A proline sits in a loop between two strands of the ATP synthase epsilon chain from Clostridium, offering a binder a rigid, nonpolar ring. Beside it lies a sheet with exposed hydrophobic side chains, and nearby helices carry a cluster of arginines. Every structure and binding effect described here was inferred by computation, not observed.

Target sequence: MAKTFMLKILTPSKMVINEEVEKVFVNTVNGAVEFLPNHAPIIMSTVPSATIFYDKAGNKKELFTSRGVINLNNNEIMFCSDAAELVEDIDLARAEEAKERAEKRIKDSSKFDVARAQAALIRANIRIGLKKHSI

Starting binder, an 84-residue minibinder: DDDDDDDDDVVMTAEEIQKPAKEWLHFLFGEDPKEKEKIMRKAMKKIKSEEELFALMKESEDDQDMVIILALAWLFFRRRRRRR

Predicted starting complex, target first:
Amino acid sequence: MAKTFMLKILTPSKMVINEEVEKVFVNTVNGAVEFLPNHAPIIMSTVPSATIFYDKAGNKKELFTSRGVINLNNNEIMFCSDAAELVEDIDLARAEEAKERAEKRIKDSSKFDVARAQAALIRANIRIGLKKHSI
Amino acid sequence: DDDDDDDDDVVMTAEEIQKPAKEWLHFLFGEDPKEKEKIMRKAMKKIKSEEELFALMKESEDDQDMVIILALAWLFFRRRRRRR
Repeated sequence: MAKTFMLKILTPSKMVINEEVEKVFVNTVNGAVEFLPNHAPIIMSTVPSATIFYDKAGNKKELFTSRGVINLNNNEIMFCSDAAELVEDIDLARAEEAKERAEKRIKDSSKFDVARAQAALIRANIRIGLKKHSI
Repeated sequence: DDDDDDDDDVVMTAEEIQKPAKEWLHFLFGEDPKEKEKIMRKAMKKIKSEEELFALMKESEDDQDMVIILALAWLFFRRRRRRR
């Protein structure tokens, strides 16, 4: 088996992840994808998801990632995401407030963009799920 | 669509983008990032879709500095203007 590859996860404000990993599971516009070392070059769009990777020691790590772009080249993934949050950094109370707000907006299509509210609901549910079910 | 309490939908003014963009360029490229700043500003004006971003990234696959600049420009473009 090949050894590891570099995973970098960037947001507009900071580099959230910058480490060698054994594998990464990412949800893309075309479905869930597993990346292993020595993967052929590819560029893909992502959707909001719980992103899972296994570090160099084999420890499973999870984080929230949002819409973004993955550029894989030269045994390195650069994942450029609108937002990325480790589980310990997720604010459950804010995520639950965002969920409630989105649910109300979905019911009032005359005042709100329902598609945008549905997208916000999806992101909130992913954050809540990560926080409540993480180890 | 004004302020939304969803972190992913935060809109930033051009002034609000300048500081983190400069911090990123300084972090990545060190001293005298002036030319990189110019390139990033041009990219932010040029890249208006993921299709354009992908094409430029593929063209620049051997220039990791350019790939990073393009990615950051795209992230800031999304923060400055949301597409409907």

The binder began with its helices against the sheet and proline loop, and its acidic N-terminal tail among the arginines. Each design added a few swaps to the baseline, meaning the best binder so far.

## Design 1

As a result of E50N/Q64K, much of the predicted affinity was lost. Binder Glu50 had hydrogen-bonded to target Ser45, while binder Gln64 had grazed target Glu76 and Met78. The variant could not be docked reliably, so its contacts offered no explanation.

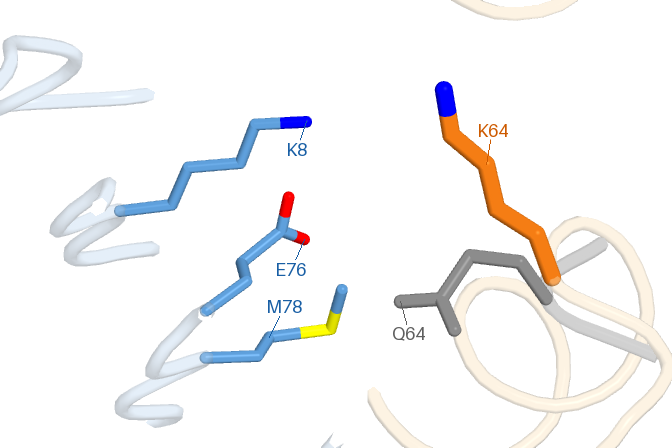
Q64K on the earlier pose near target Lys8, Glu76 and Met78, with old side chains gray, new ones orange and target residues blue. Throughout, dashed lines are the polar contacts of just the one model drawn; the discussion ignores those that don't recur across predictions.

## Design 2

With D8N/L75F, predicted affinity decreased. Binder Asp8 had formed salt bridges with target Arg123 and Arg127, which neutral asparagine cannot do. Binder Leu75 had nestled against target Thr11, Pro12, Cys80 and Ser81. Lost charge or added bulk could have hurt, but the new pose was too uncertain to tell.

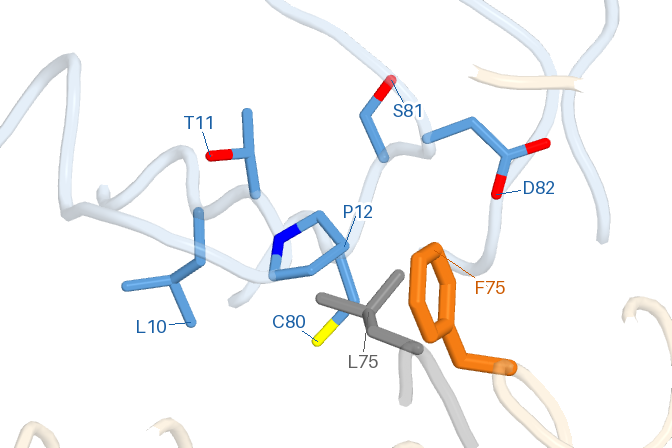
L75F beside target Thr11, Pro12, Cys80 and Ser81.

## Design 3

The D7H/R78Y/R79P variant seemed, in the model, to bind less strongly than the baseline. Binder Asp7 had paired with target Arg94, and binder Arg78 and Arg79 had both engaged target Asp82. All three swaps removed charges, a plausible cost, though no dependable pose emerged.

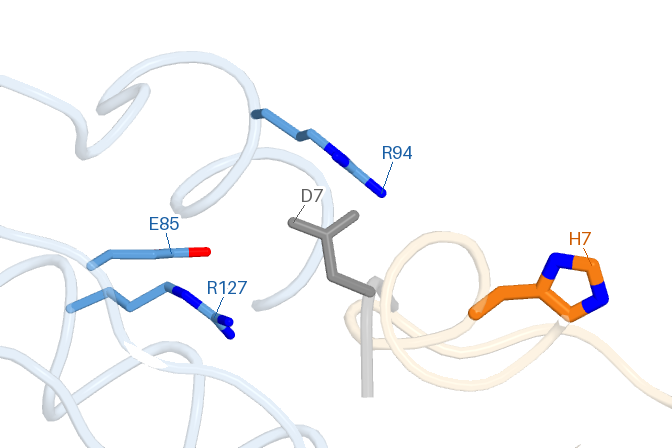
D7H near target Glu85, Arg94 and Arg127.

## Design 4

The takeaway for F54M/F76L was that predicted binding deteriorated. The binder's Phe54 had covered target Ile43, Met44, Ser45 and Val69, whereas methionine only skimmed this strand surface. Binder Leu76 kept the contact with target Pro12. Thinner packing at position 54 may have mattered, although some tail salt bridges also disappeared.

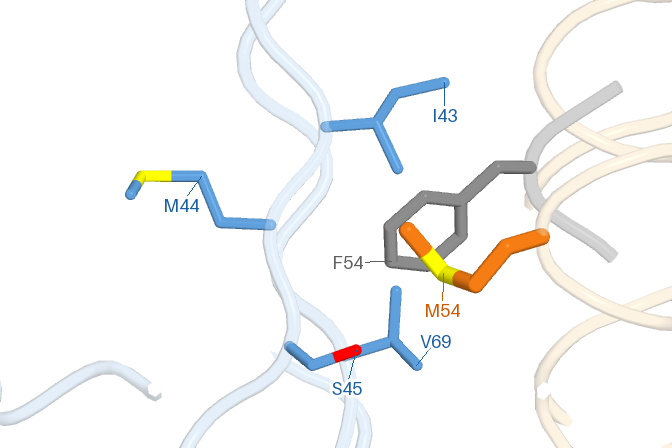
F54M against target Ile43, Met44, Ser45 and Val69.

## Design 5

For the W24Y/L53V/E61R variant, the predicted strength of binding grew. In binder helix 1, Trp24 had hydrogen-bonded to the backbone of target Thr11 and Pro12. Tyrosine bonded to that of Thr11 and Lys14 instead, and lay along the target's proline loop, perhaps because its hydroxyl suited those exposed backbone groups.

Binder Val53 gave up leucine's contact with target Val69, and binder Arg61 kept a backbone bond to target Asn73. No swap could be credited alone, and all three entered the baseline.

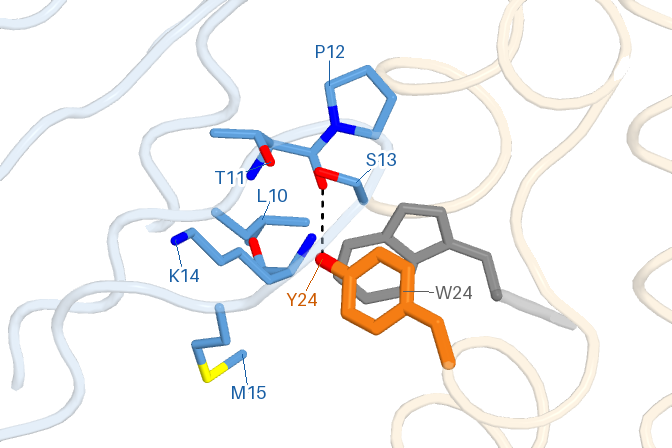
W24Y along the target segment from Leu10 to Met15.

## Design 6

As a result of L28F/E50Y, a great deal of predicted affinity was gained. Binder Leu28 had hardly reached target Met15, but phenylalanine spread across target Lys8, Leu10 and Met78. Binder Tyr50 traded glutamate's hydrogen bond to target Ser45 for packing against target Arg67.

Aromatic rings can cover both hydrophobic residues and the long stems of basic ones, which may explain the gain. The pose also shifted, bringing binder Tyr24 onto target Leu10 and Met15. Both swaps were carried forward.

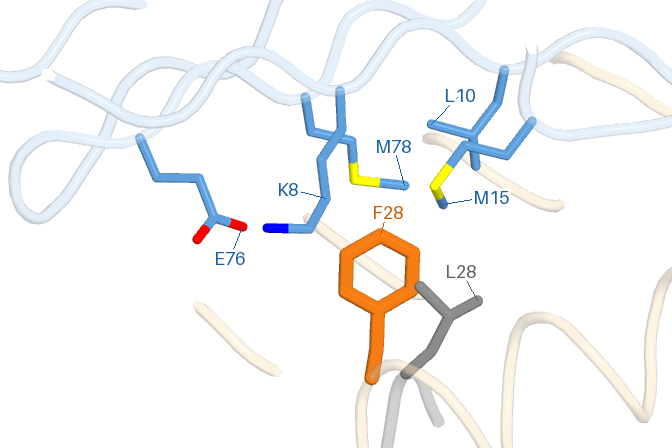
L28F near target Lys8, Leu10 and Met78, with the old binder laid onto the new pose.

## Design 7

With Y24W/F28Y/F76I, predicted affinity decreased sharply. The binder shifted, and its Trp24 touched only target Pro12, without tyrosine's backbone bonds. Binder Tyr28 retained only target Leu10, while binder Ile76 let go of target Pro12. A hydroxyl at position 28 may have suited the greasy patch poorly, but all three positions lost contacts.

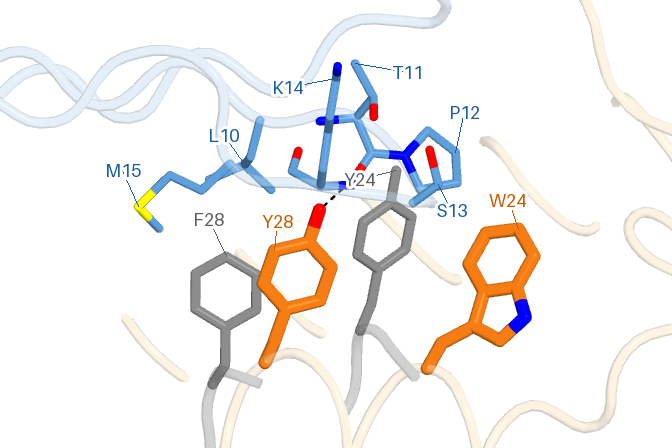
Y24W and F28Y beside target Leu10 through Met15, with the old binder laid onto the new pose.

## Design 8

It seemed from the prediction that F27L/L72E bound far less strongly than the baseline. The binder's Phe27 had spanned target Lys8 and Met15, and leucine reached only Met15. Binder Leu72 had rested on target Met78, which glutamate scarcely met. Placing a charge beside that hydrophobic side chain was probably costly.

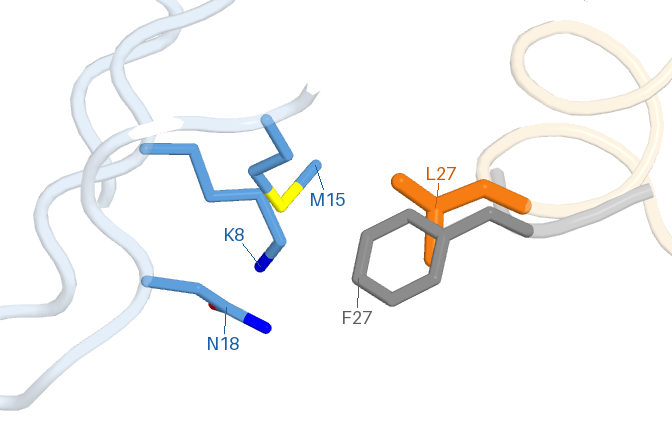
F27L near target Lys8, Met15 and Asn18.

## Design 9

The takeaway for Y24W/F28L/Y50D was a steep deterioration in predicted binding. Binder Trp24 kept tyrosine's packing partners but changed its backbone bonds, and binder Leu28 held only target Met78. Binder Asp50 formed a salt bridge with target Arg67, yet this evidently did not offset the losses, which included the rings at positions 28 and 50.

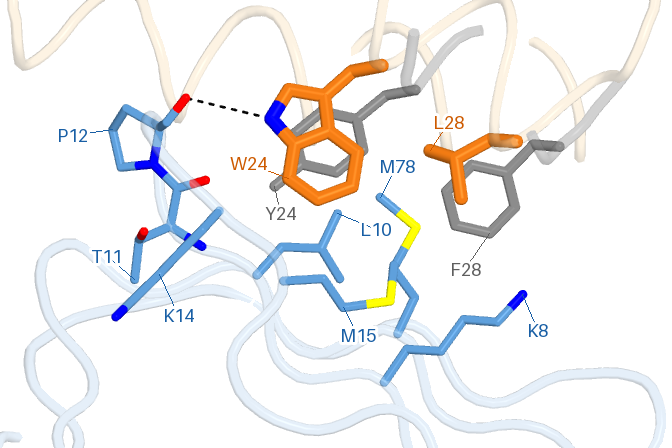
Y24W and F28L near target Lys8, Leu10, Lys14, Met15 and Met78.

## Design 10

For the D2E/D7P variant, the predicted strength of binding grew. Binder Glu2 lost aspartate's salt bridge to target Arg105, and binder Pro7, like the aspartate before it, made only glancing contacts. However, binder Asp8 gained packing against target Phe64. Proline restricts the backbone and may have steadied its neighbor, though that swap was not isolated. Both swaps joined the baseline.

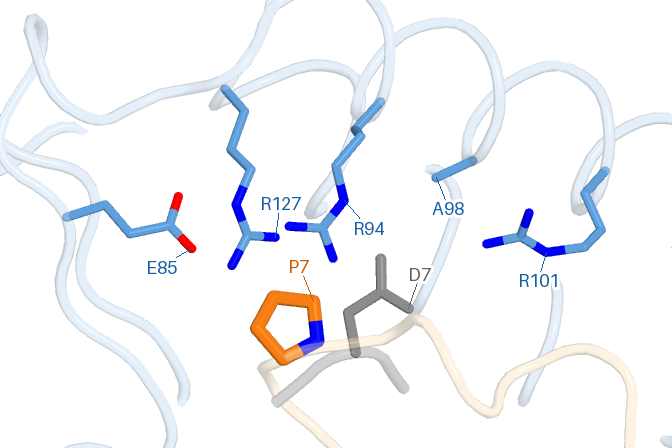
D7P near target Arg94, Ala98 and Arg127.

## Design 11

As a result of K22R/M44L, predicted affinity fell a long way. Neither binder position held a lasting target contact before or after. Elsewhere, binder Asp8, Met12 and Lys58 lost their packing with target Phe64, Pro12 and Ile43, respectively. The contacts did not reveal how the swaps caused this.

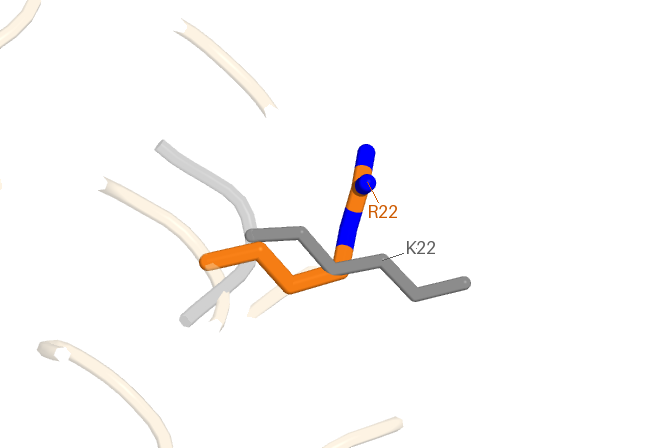
K22R, with no target residue close enough to draw.

## Design 12

With Q64S/R79K, predicted affinity decreased. The binder's Gln64 had hydrogen-bonded to target Asn71 and leaned on Asn73, and serine was apparently too short to do the same. Binder Arg79 had touched target Pro12 and paired with Asp82. Lysine kept the charge but lost both contacts, sitting instead near the target's positively charged Arg67.

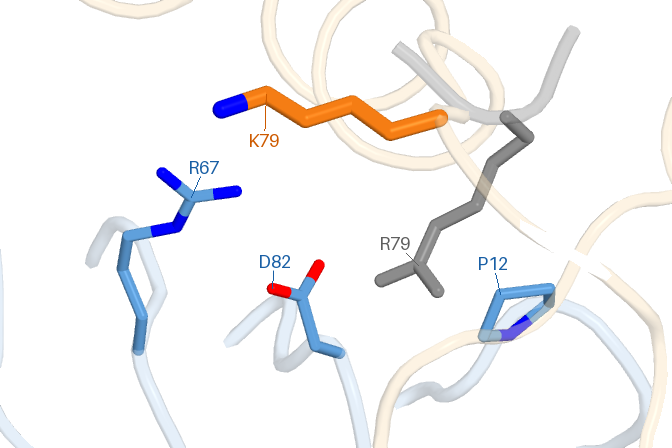
R79K near target Pro12, Arg67 and Asp82.

## Design 13

The M57F/I68M variant seemed, by computation, to bind much less strongly than the baseline. Binder Phe57 still met target Ile43 and Val69, and binder Met68 still met target Met78. However, the bond from binder Gln64 to target Asn71 vanished, as did packing by binder Asp8 and Lys58. The altered shapes may have disturbed the surrounding fit.

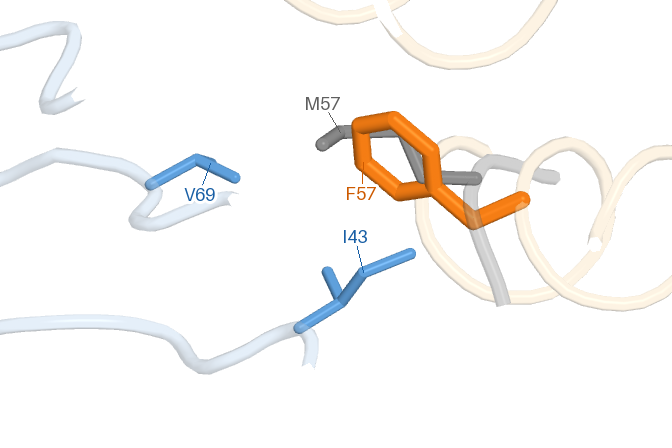
M57F against target Ile43 and Val69.

## Design 14

The takeaway for M12V/Q64H was that predicted binding deteriorated badly. Binder Met12 had reached target Pro12, and binder Gln64 had engaged target Asn71 and Asn73. Valine is shorter than methionine and histidine stiffer than glutamine, but without a trustworthy pose the cause stayed open.

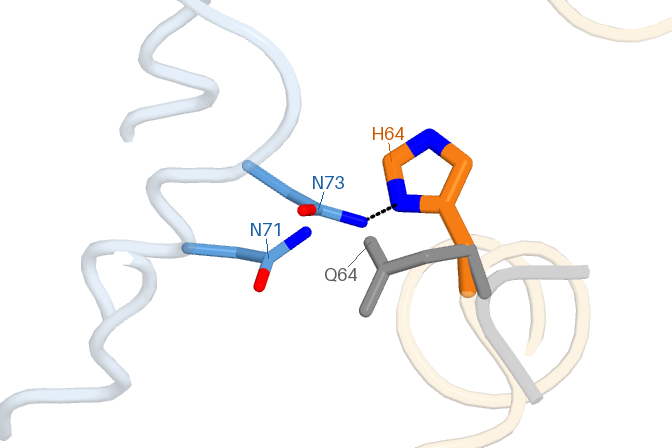
Q64H beside target Asn71 and Asn73.

## Design 15

For the D1S/L75F variant, the predicted strength of binding shrank greatly. Binder position 1 made no steady contact either way. Binder Phe75 kept most of leucine's partners but lost target Ser81, while its neighbors Trp74 and Phe76 parted from target Asp82 and Pro12. As design 2 had hinted, this niche was probably too tight for a ring.

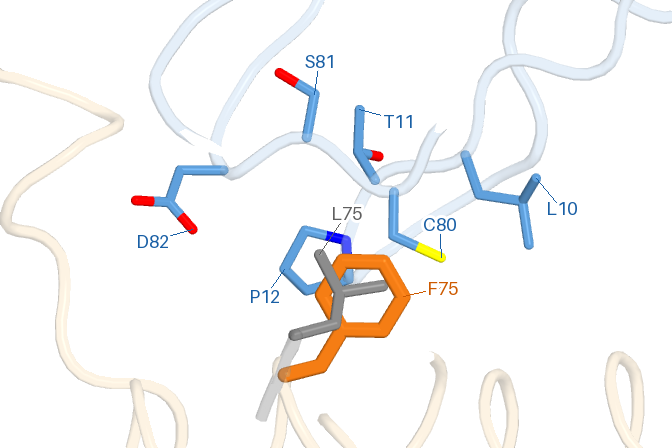
L75F among target Leu10, Thr11, Pro12, Cys80 and Ser81.

## Design 16

As a result of E2Q/Y24I/F54I, much predicted affinity was lost. Binder position 2 remained marginal to target Arg105. Binder Ile24 kept only target Leu10 and lost all of tyrosine's backbone bonds. Binder Ile54 moved from target Ile43 and Met44 toward Val69, retaining Ser45. The loss at position 24 looked the most serious.

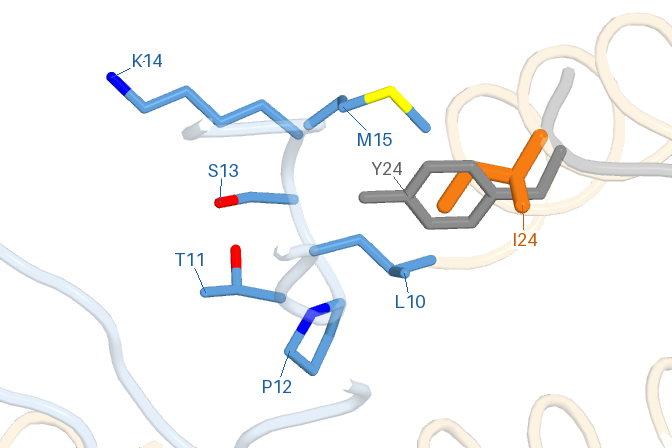
Y24I beside target Leu10 through Met15.

## Design 17

With A55Q/S60A/F76L, predicted affinity dropped sharply. Binder Ala55 and Ser60 had made no lasting target contacts, while binder Phe76 had rested on target Pro12. No reliable pose was found. Leucine at position 76 had also featured in design 4, but never alone, so its role remained uncertain.

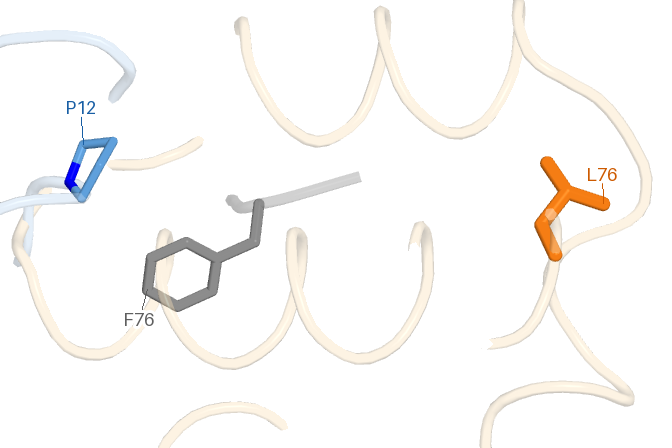
F76L near target Pro12, with the variant laid onto the earlier pose.

## Design 18

It seemed from the model that P20G/F54I bound about as strongly as the baseline, which stayed in place. Binder Gly20 gave up proline's slight contact with target Pro12 and Ser13. Binder Ile54 again lay against target Ser45 and Val69. Isoleucine thus appeared tolerable here, strengthening the suspicion that Y24I had driven the loss in design 16.

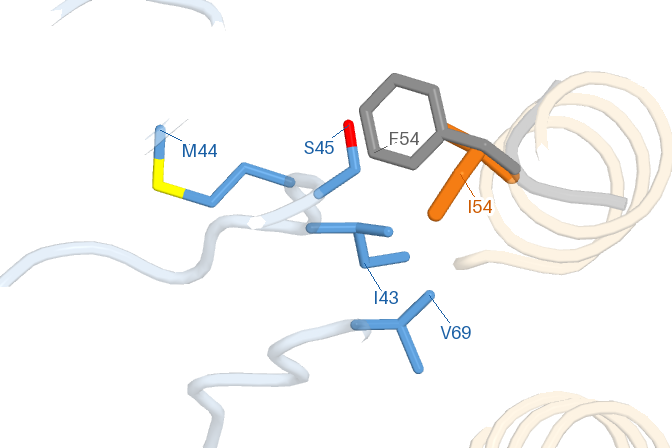
F54I beside target Ile43, Met44, Ser45 and Val69.

## Design 19

The takeaway for Y24V/M57I was a large deterioration in predicted binding. Binder Val24 touched only target Pro12, with no hydroxyl to bond to the backbone, and binder Ile57 kept target Ile43 but lost Val69. The pose shifted, and binder Phe27 and Phe28 left target Lys8. Both branched replacements probably lacked the reach of the originals.

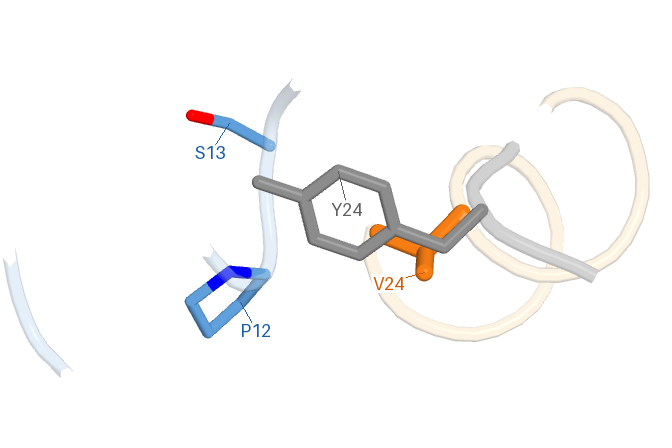
Y24V near target Pro12 and Ser13, with the old binder laid onto the new pose.

## What the target wanted

The best binder was design 10, which carried D2E/D7P/W24Y/L28F/E50Y/L53V/E61R. It was predicted to bind far better than the start, with a confidently modelled interface.

Final sequence: DEDDDDPDDVVMTAEEIQKPAKEYLHFFFGEDPKEKEKIMRKAMKKIKSYEEVFALMKESRDDQDMVIILALAWLFFRRRRRRR

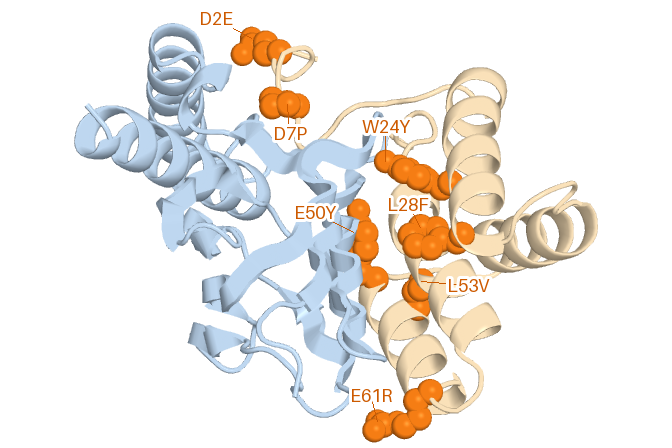
The final complex, with the target pale blue, the binder pale orange and side chains changed from the start as orange spheres.

The predictions favored an aromatic face on binder helix 1: Tyr24 bonding to the backbone of target Thr11, Lys14 and Met15, with Phe27 and Phe28 covering the surface around target Lys8, Leu10 and Met78. On helix 3 they favored Tyr50 against target Arg67 and Met57 across target Ile43 and Val69, while position 54 accepted phenylalanine or isoleucine.

On binder helix 4, the preferred designs kept Gln64 for target Asn71, aliphatic Ile68 and Leu72 for target Met78, and Leu75 and Phe76 by target Pro12. Binder Arg79 supplied a salt bridge to target Asp82. The target's arginine cluster suited an acidic tail, with binder Asp8 bridging target Arg123 and Arg127, and a proline just before it.

The predictions disfavored designs with a small aliphatic residue at binder position 24, a charge at 72, a ring at 57 or 75, or a replacement for Gln64. Because swaps always came in groups, these preferences remained inferences about individual positions.